# Nanobody variants against a bacterial isomerase

The target is (4S)-4-hydroxy-5-phosphonooxypentane-2,3-dione isomerase.

Target sequence: MYAVTVRFEINPETADAFLDLMRQNARASVRDEPGCHQFDVCTDADRPGEVFLYEIYDDRAAFEAHLTTAHFISFEAASAPFVSDKQVQCFARVDQ

Starting nanobody, numbered sequentially along the chain: QVQLQESGGGLVQAGGSLRLSCAASGSTMSIIIIGWYRQAPGKQRELVAHSYEDGKTEYADSVKGRFTISRDNAKNTVYLQMNSLKPEDTAVYYCNALVFDESGGYDHYWGQGTQVTVSS

Predicted complex (target, then binder):
């Protein structure tokens, strides 16, 4: 298993629009990508400008395939105006 | 940062051929996937072909057997040879580079696009 974490900083005033796009991307990823097993969208009411993703893939190649999907490309283009910062970390080992 | 410059688009008759070029500059050592996407009016941008760092290639089903992606690493240039063109291949073609760094992230970099028009 290969884990990916993403931390977004977004404008809190437009967070609902961003989250609608993100949920569409998350659902499409789990539904349409055989190599995507989990895609969690995490928020906290005390930190309305932060969104955290926890993603599980078969391996690095499955994550790279995710980055080339139509739903990811569409998400990235549509969501770019809402994002002020994005930090990605990848973990090659997942003990479950 | 990576900059991408496409060229080679144009008008061609159905059954004809074109070769697109994409010259990459900047921090090109960080590119892990480079390739081509296309977007027809009113449609989503879709994958055409991409080339991995290890030399593996992938193609959309609609172009397999007709299109070939290749690289010239000395020139930091990727090519798309398009043969047996059909009117449904008409689109703006975009070069894309995926830059991935295990310590911090990934980004897609896009060229400005080049128009390909296939007349019947």
């Amino acid at each position: 298993m290969y884990a990916v974490t993403v931390r977004f900083e977004i404008n809190p005033e437009t967070a609902d629009a961003f989250l609608d796009l993100m949920r569409q991307n998350a659902r499409a990823s789990v539904r349409d990508e055989p190599g995507c097993h989990q895609f969690d969208v995490c928020t906290d009411a005390d930190r309305p400008g932060e969104v955290f993703l926890y993603e599980i893939y078969d391996d690095r190649a499955a994550f790279e395939a995710h980055l080339t999907t139509a739903h990811f490309i569409s998400f990235e283009a549509a969501s770019a105006p809402f994002v002020s910062d994005k930090q990605v970390q990848c973990f090659a080992r997942v003990d479950q | 940062q990576v900059q991408l410059q496409e060229s080679g688009g144009g008008l061609v008759q159905a059954g004809g051929s074109l070769r697109l070029s994409c010259a990459a500059s900047g921090s090109t050592m960080s590119i892990i996937i480079i390739g081509w996407y296309r977007q027809a009016p009113g449609k989503q941008r879709e994958l055409v072909a991409h080339s991995y760092e290890d030399g593996k290639t992938e193609y959309a089903d609609s172009v397999k057997g007709r299109f070939t992606i290749s690289r010239d690493n000395a020139k930091n240039t990727v090519y798309l040879q398009m043969n047996s063109l059909k009117p449904e291949d008409t689109a703006v073609y975009y070069c894309n580079a995926l830059v991935f760094d295990e310590s911090g992230g990934y980004d897609h970099y896009w060229g400005q696009g080049t128009q390909v028009t296939v007349s019947s």

All structures and effects on binding come from computer prediction, not from measurement.

## 1. H50D

What does H50D do in the nanobody's CDR2?

Prediction: The variant is expected to be a weaker binder. H50 rests against target T68, and with the smaller, negatively charged aspartate no reliable binding position emerges. The histidine ring may fit this site better. The starting design remains the template, the best design so far, on which each variant is built.

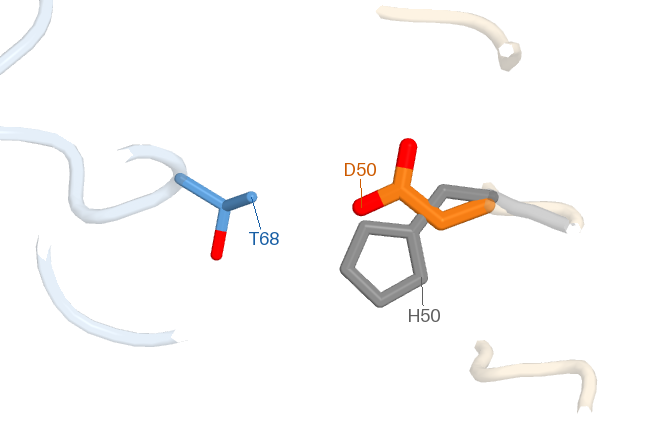
H50D overlaid on the earlier pose near target T68, with the old side chain gray, the new one orange and target residues blue. Here and below, any dashes link polar atoms that lie close in one sampled model; the text goes by what most predictions agree on, which may be fewer bonds.

## 2. K56R, S103Y, H108R

What happens when K56R in CDR2 joins S103Y and H108R in CDR3?

Prediction: Together they are expected to enhance affinity greatly. R108 keeps histidine's hydrogen bond to the target's L67 backbone and its contact with I73, while its long, positive side chain adds a salt bridge to E76. Where S103 only grazed target V88, Y103 lies against Q89 and forms a backbone-to-backbone hydrogen bond with C90. R56 brushes target E64, whereas lysine had no lasting contact. No replacement can take sole credit, and all three enter the template.

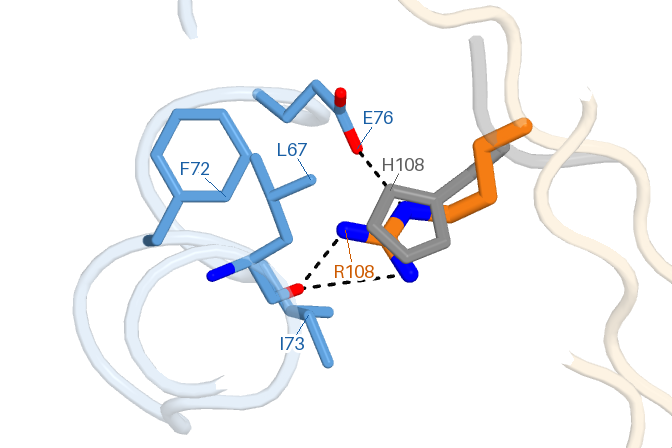
H108R with target L67, F72, I73 and E76.

## 3. R56S, L98Y

How do R56S in CDR2 and L98Y in CDR3 fare?

Prediction: Expect a much weaker binder. In the template, R56 skims target E64 and L98 makes a hydrophobic contact with target L67. The variant has no dependable pose. Tyrosine may crowd the leucine site, although losing the arginine could also matter.

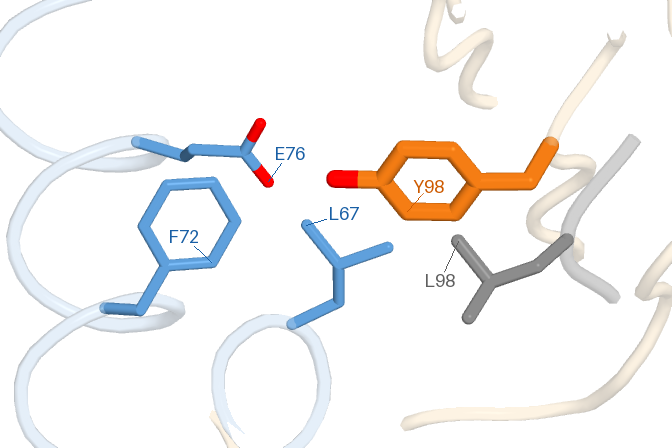
L98Y with target L67, F72 and E76.

## 4. H50Q, F100H

What follows from H50Q in CDR2 with F100H in CDR3?

Prediction: The pair is expected to reduce affinity sharply. H50 touches target T68, and F100 nestles against target R60, E64 and L67. The variant cannot be placed with confidence. Histidine is more polar than phenylalanine and may cover that helical surface poorly, but position 50 also loses its ring, as in variant 1.

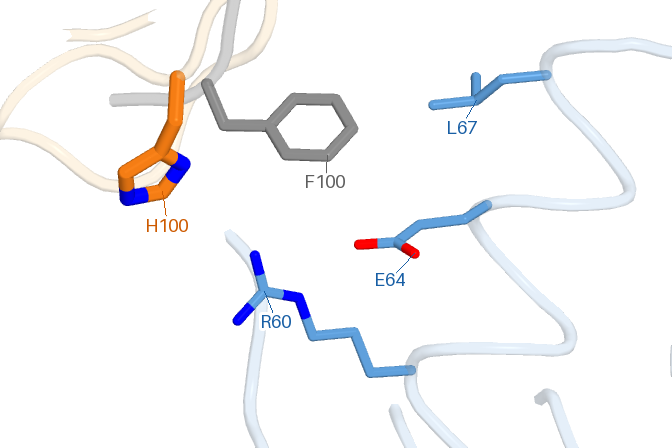
F100H with target R60, E64 and L67.

## 5. Y52T, T57I

What is the effect of Y52T and T57I, both in CDR2?

Prediction: This variant is expected to be a stronger binder. Y52 only grazed target E64, T52 makes no lasting contact, and neither residue at 57 does. Elsewhere, nanobody R56 gains a salt bridge to target E64, and framework L47 takes over from H50 against target T68. The benefit may therefore be indirect. Both replacements join the template.

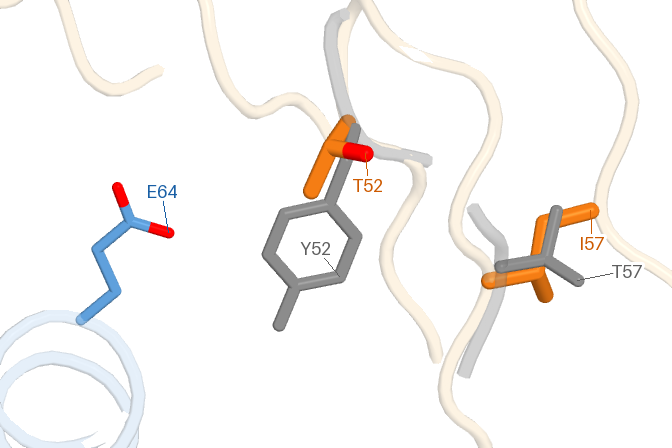
Y52T and T57I with target E64.

## 6. I33R, R108K

What comes of I33R in CDR1 with R108K in CDR3?

Prediction: A large reduction in affinity is expected. I33 leans on target E64, while R108 bonds to the target's L67 backbone and E76. No convincing complex forms. Lysine keeps the charge but may not reproduce arginine's hydrogen bonding; alternatively, arginine may be too long for position 33.

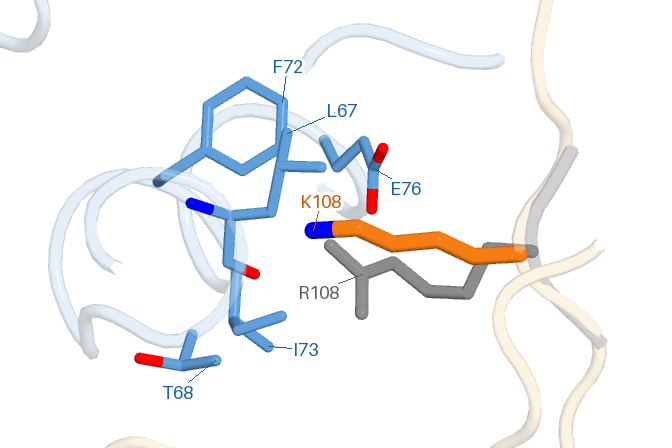
R108K overlaid on the earlier pose, with target L67, T68, F72, I73 and E76.

## 7. F100V, Y103R

How does CDR3 respond to F100V and Y103R?

Prediction: The variant is expected to be a far weaker binder. V100 holds none of phenylalanine's contacts with target R60, E64 and L67. R103 merely brushes target V88, giving up Q89 and the C90 backbone bond. Framework contacts with target T68 and A70 also disappear, suggesting a wider shift.

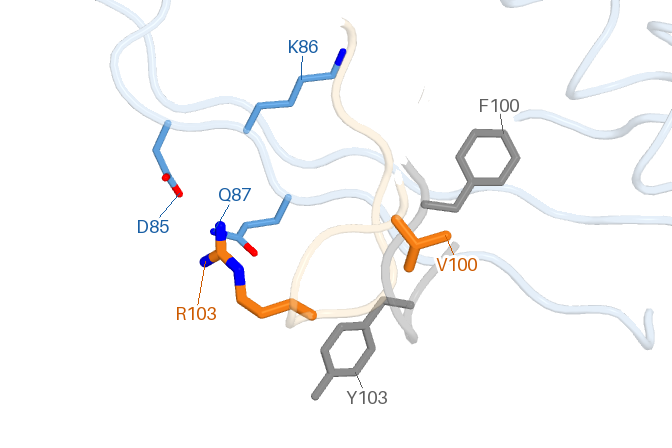
Y103R and F100V with target D85, K86 and Q87, the old binder overlaid on the new pose.

## 8. I32A

What does I32A do in CDR1?

Prediction: It is expected to enhance affinity. I32 touched target E64 in the starting design, but has no lasting contact in the template, and neither does alanine. Nanobody F100 also loses its contact with target R60, so the contacts do not explain the gain. A32 is carried forward.

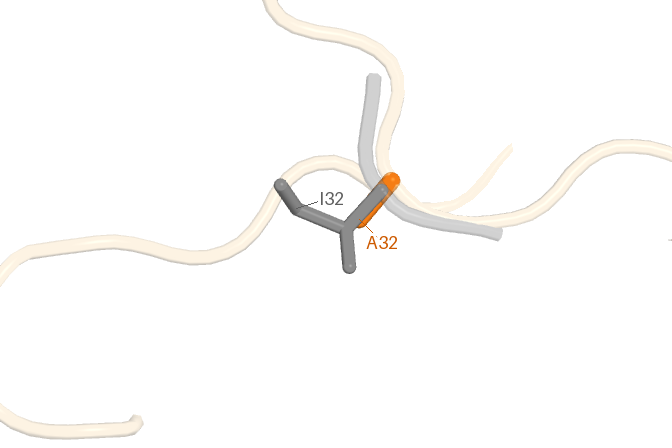
I32A, with no target residue close enough to draw.

## 9. F100M, Y103T

What if CDR3 carries F100M and Y103T?

Prediction: This should be a much weaker binder. Flexible M100 settles against target F63 and L67, whereas phenylalanine lay against E64. T103 keeps the backbone bond to target C90 but loses Q89. Framework Q44 and R45 let go of target A70 and I73, so the new hydrophobic contacts apparently do not make up for the losses.

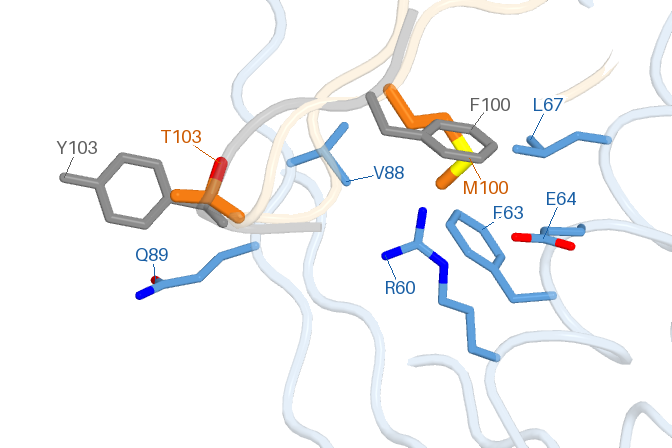
F100M and Y103T with target R60, F63, E64, L67, V88 and Q89.

## 10. F100Y, Y103W, G104L

How do F100Y, Y103W and G104L act together in CDR3?

Prediction: They are expected to reduce affinity greatly. Y100 leaves target E64 and only skims R60. W103 loses target Q89 and C90, and L104 loses glycine's backbone hydrogen bond to target R60. Nanobody Y106 moves from target F72 toward R60 and E64. The added bulk may force the loop to rearrange.

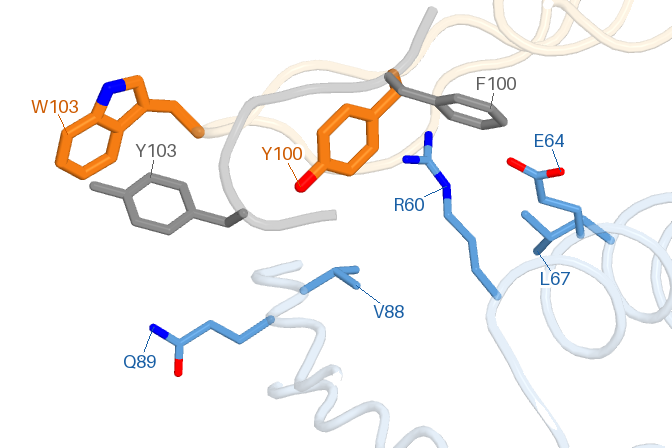
F100Y and Y103W with target R60, E64, L67, V88 and Q89.

## 11. Y106W, R108V

What do Y106W and R108V bring to CDR3?

Prediction: A far weaker binder is expected. Y106 sits against target F63, L67 and F72 and hydrogen-bonds to E76 and K86. Tryptophan keeps those hydrophobic contacts, reaches V88 and has a backbone bond to K86, but loses the E76 bond. V108 touches target E76 without arginine's salt bridge or its bond to the L67 backbone. Broader packing seems not to replace these polar links.

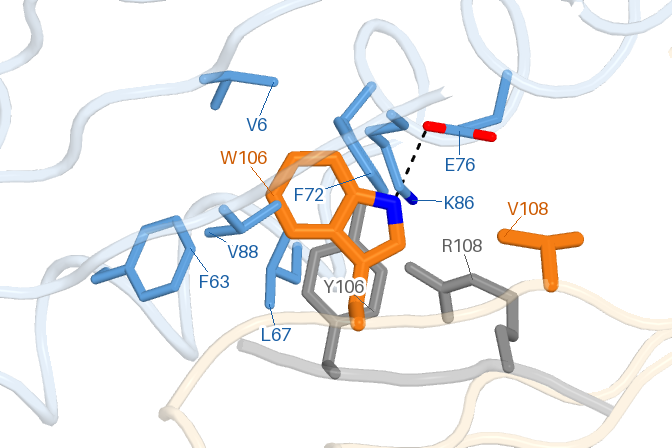
Y106W and R108V with target F63, L67, F72, E76, K86 and V88.

## 12. Y103D, Y106K

What results from Y103D and Y106K in CDR3?

Prediction: Affinity is expected to fall steeply. Y103 normally meets the target strand at Q89 and C90, and Y106 covers target F63, L67 and F72. The variant finds no trustworthy pose. Lysine is plausibly a poor match for that hydrophobic patch, though the aspartate may contribute.

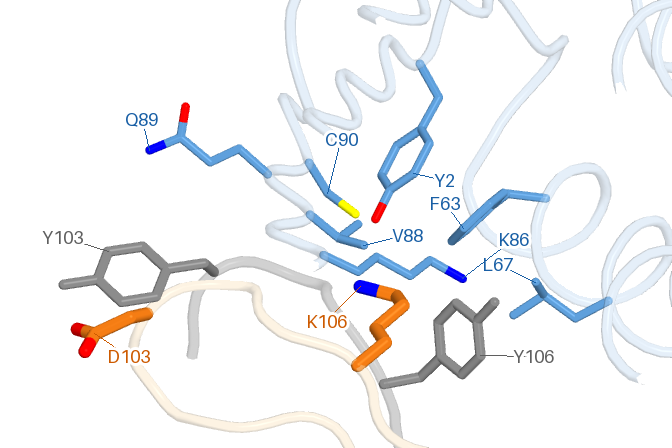
Y106K and Y103D with target F63, L67, K86, V88, Q89 and C90.

## 13. I57L, Y103S

Where do I57L in CDR2 and Y103S in CDR3 lead?

Prediction: Affinity is expected to stay about the same. Neither residue at 57 holds a target contact. S103 keeps both the Q89 contact and the C90 backbone bond, suggesting that the tyrosine ring is dispensable here. Nanobody E53 also comes near the like-charged target E64. The template is unchanged.

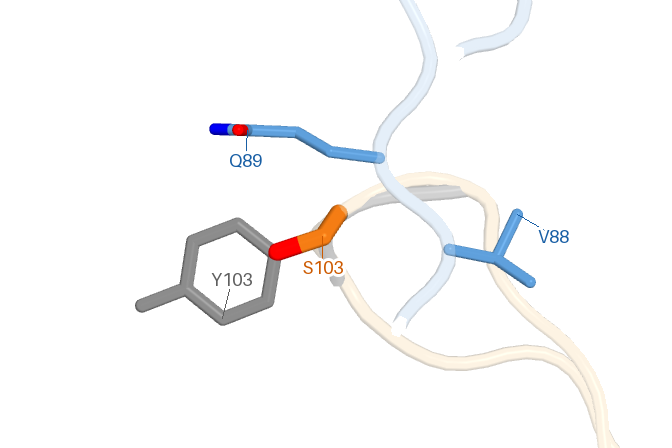
Y103S with target V88 and Q89.

## 14. Y103R, G104N, R108L

How does CDR3 fare with Y103R, G104N and R108L?

Prediction: The result is expected to be a much weaker binder. R103 and N104 make no lasting contacts, giving up the links to target Q89, C90 and R60. L108 touches target F72 but cannot supply arginine's polar bonds to L67 and E76. Nanobody Y106 also loses its hydrogen bond to target E76.

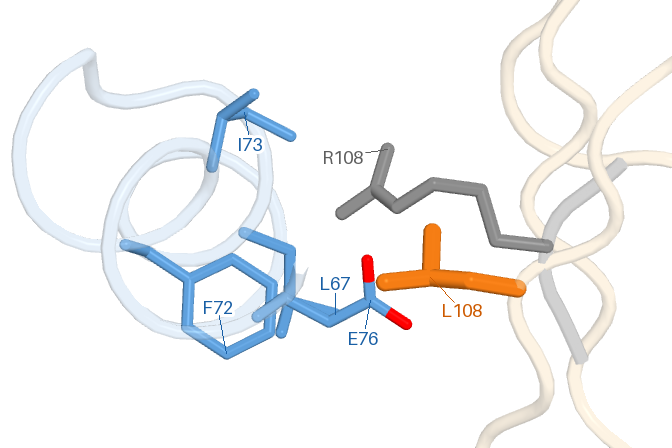
R108L with target L67, F72, I73 and E76.

## 15. F100I, G105L, R108I

What happens with F100I, G105L and R108I in CDR3?

Prediction: These replacements are expected to reduce affinity heavily. In the template, F100 meets target E64, G105 grazes R60, V88 and C90, and R108 bonds to L67 and E76. No reliable arrangement emerges. Leucine may crowd the glycine's space, and isoleucine cannot form a salt bridge.

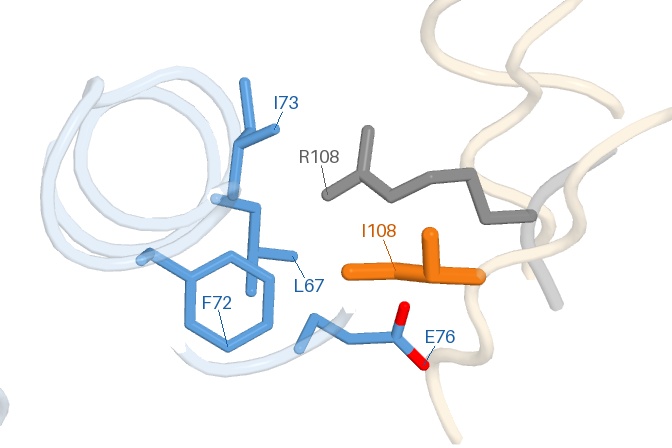
R108I with target L67, F72, I73 and E76.

## 16. Y103E, R108L

What does pairing Y103E with R108L do in CDR3?

Prediction: Expect a far weaker binder. The changes affect the residue beside target Q89 and C90 and the one bonded to target L67 and E76, and the pose becomes uncertain. As in variant 14, leucine lacks the charge to pair with E76, but glutamate's share is unknown.

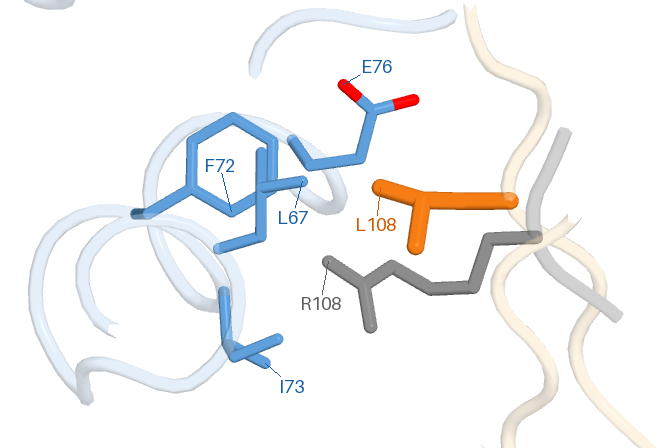
R108L with target L67, F72, I73 and E76.

## 17. G104A, Y106N, R108T

What is the effect of G104A, Y106N and R108T in CDR3?

Prediction: They are expected to reduce affinity greatly. In the template, G104 bonds to target R60, Y106 covers F63, L67 and F72, and R108 pairs with E76. The variant has no credible pose. Short, polar asparagine and threonine probably cannot replace the ring and the charge.

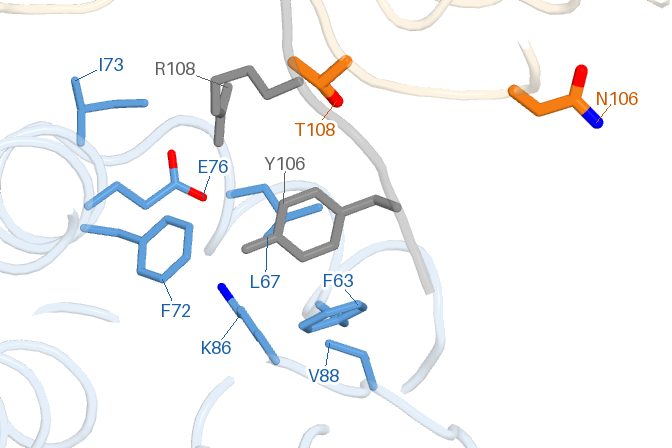
Y106N and R108T overlaid on the earlier pose, with target F63, L67, F72, I73, E76, K86 and V88.

## What the predictions favor

Variant 8 is the best overall, carrying I32A, Y52T, K56R, T57I, S103Y and H108R. Its interface is modelled with confidence, and it is expected to be a much stronger binder than the starting design.

Final sequence: QVQLQESGGGLVQAGGSLRLSCAASGSTMSIAIIGWYRQAPGKQRELVAHSTEDGRIEYADSVKGRFTISRDNAKNTVYLQMNSLKPEDTAVYYCNALVFDEYGGYDRYWGQGTQVTVSS

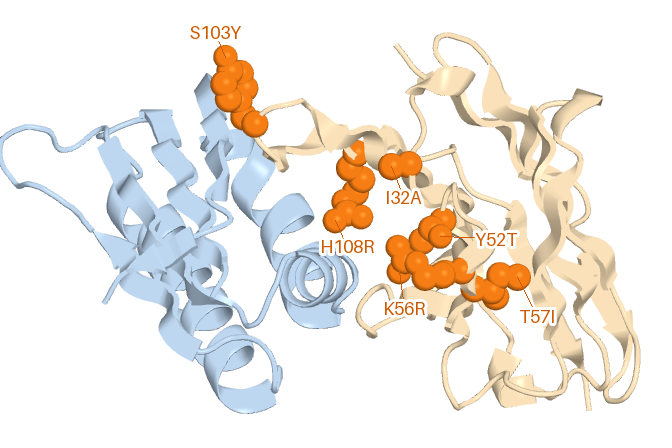
The final complex, with the target pale blue, the nanobody pale orange and side chains that differ from the start as orange spheres.

CDR3 carries most of the interface. The predictions favor tyrosine at 106, with its ring against target F63, L67 and F72 and hydrogen bonds to E76 and K86. They favor arginine at 108 for the target's L67 backbone and E76, leucine at 98 for L67, and phenylalanine at 100 beside E64. At 103, either tyrosine or serine supports backbone pairing with target C90, and glycines at 104 and 105 may give the loop room to fit. Framework Y37, Q44, R45 and W110 add contacts across target T68, A70, I73 and S74.

Outside CDR3, the predictions favor alanine at 32 and disfavor aspartate at 50. Within it, they argue against charge at 103, larger residues at 104 and 105, and replacing L98, F100, Y106 or R108. These CDR3 changes all come in combinations, so their individual costs remain uncertain.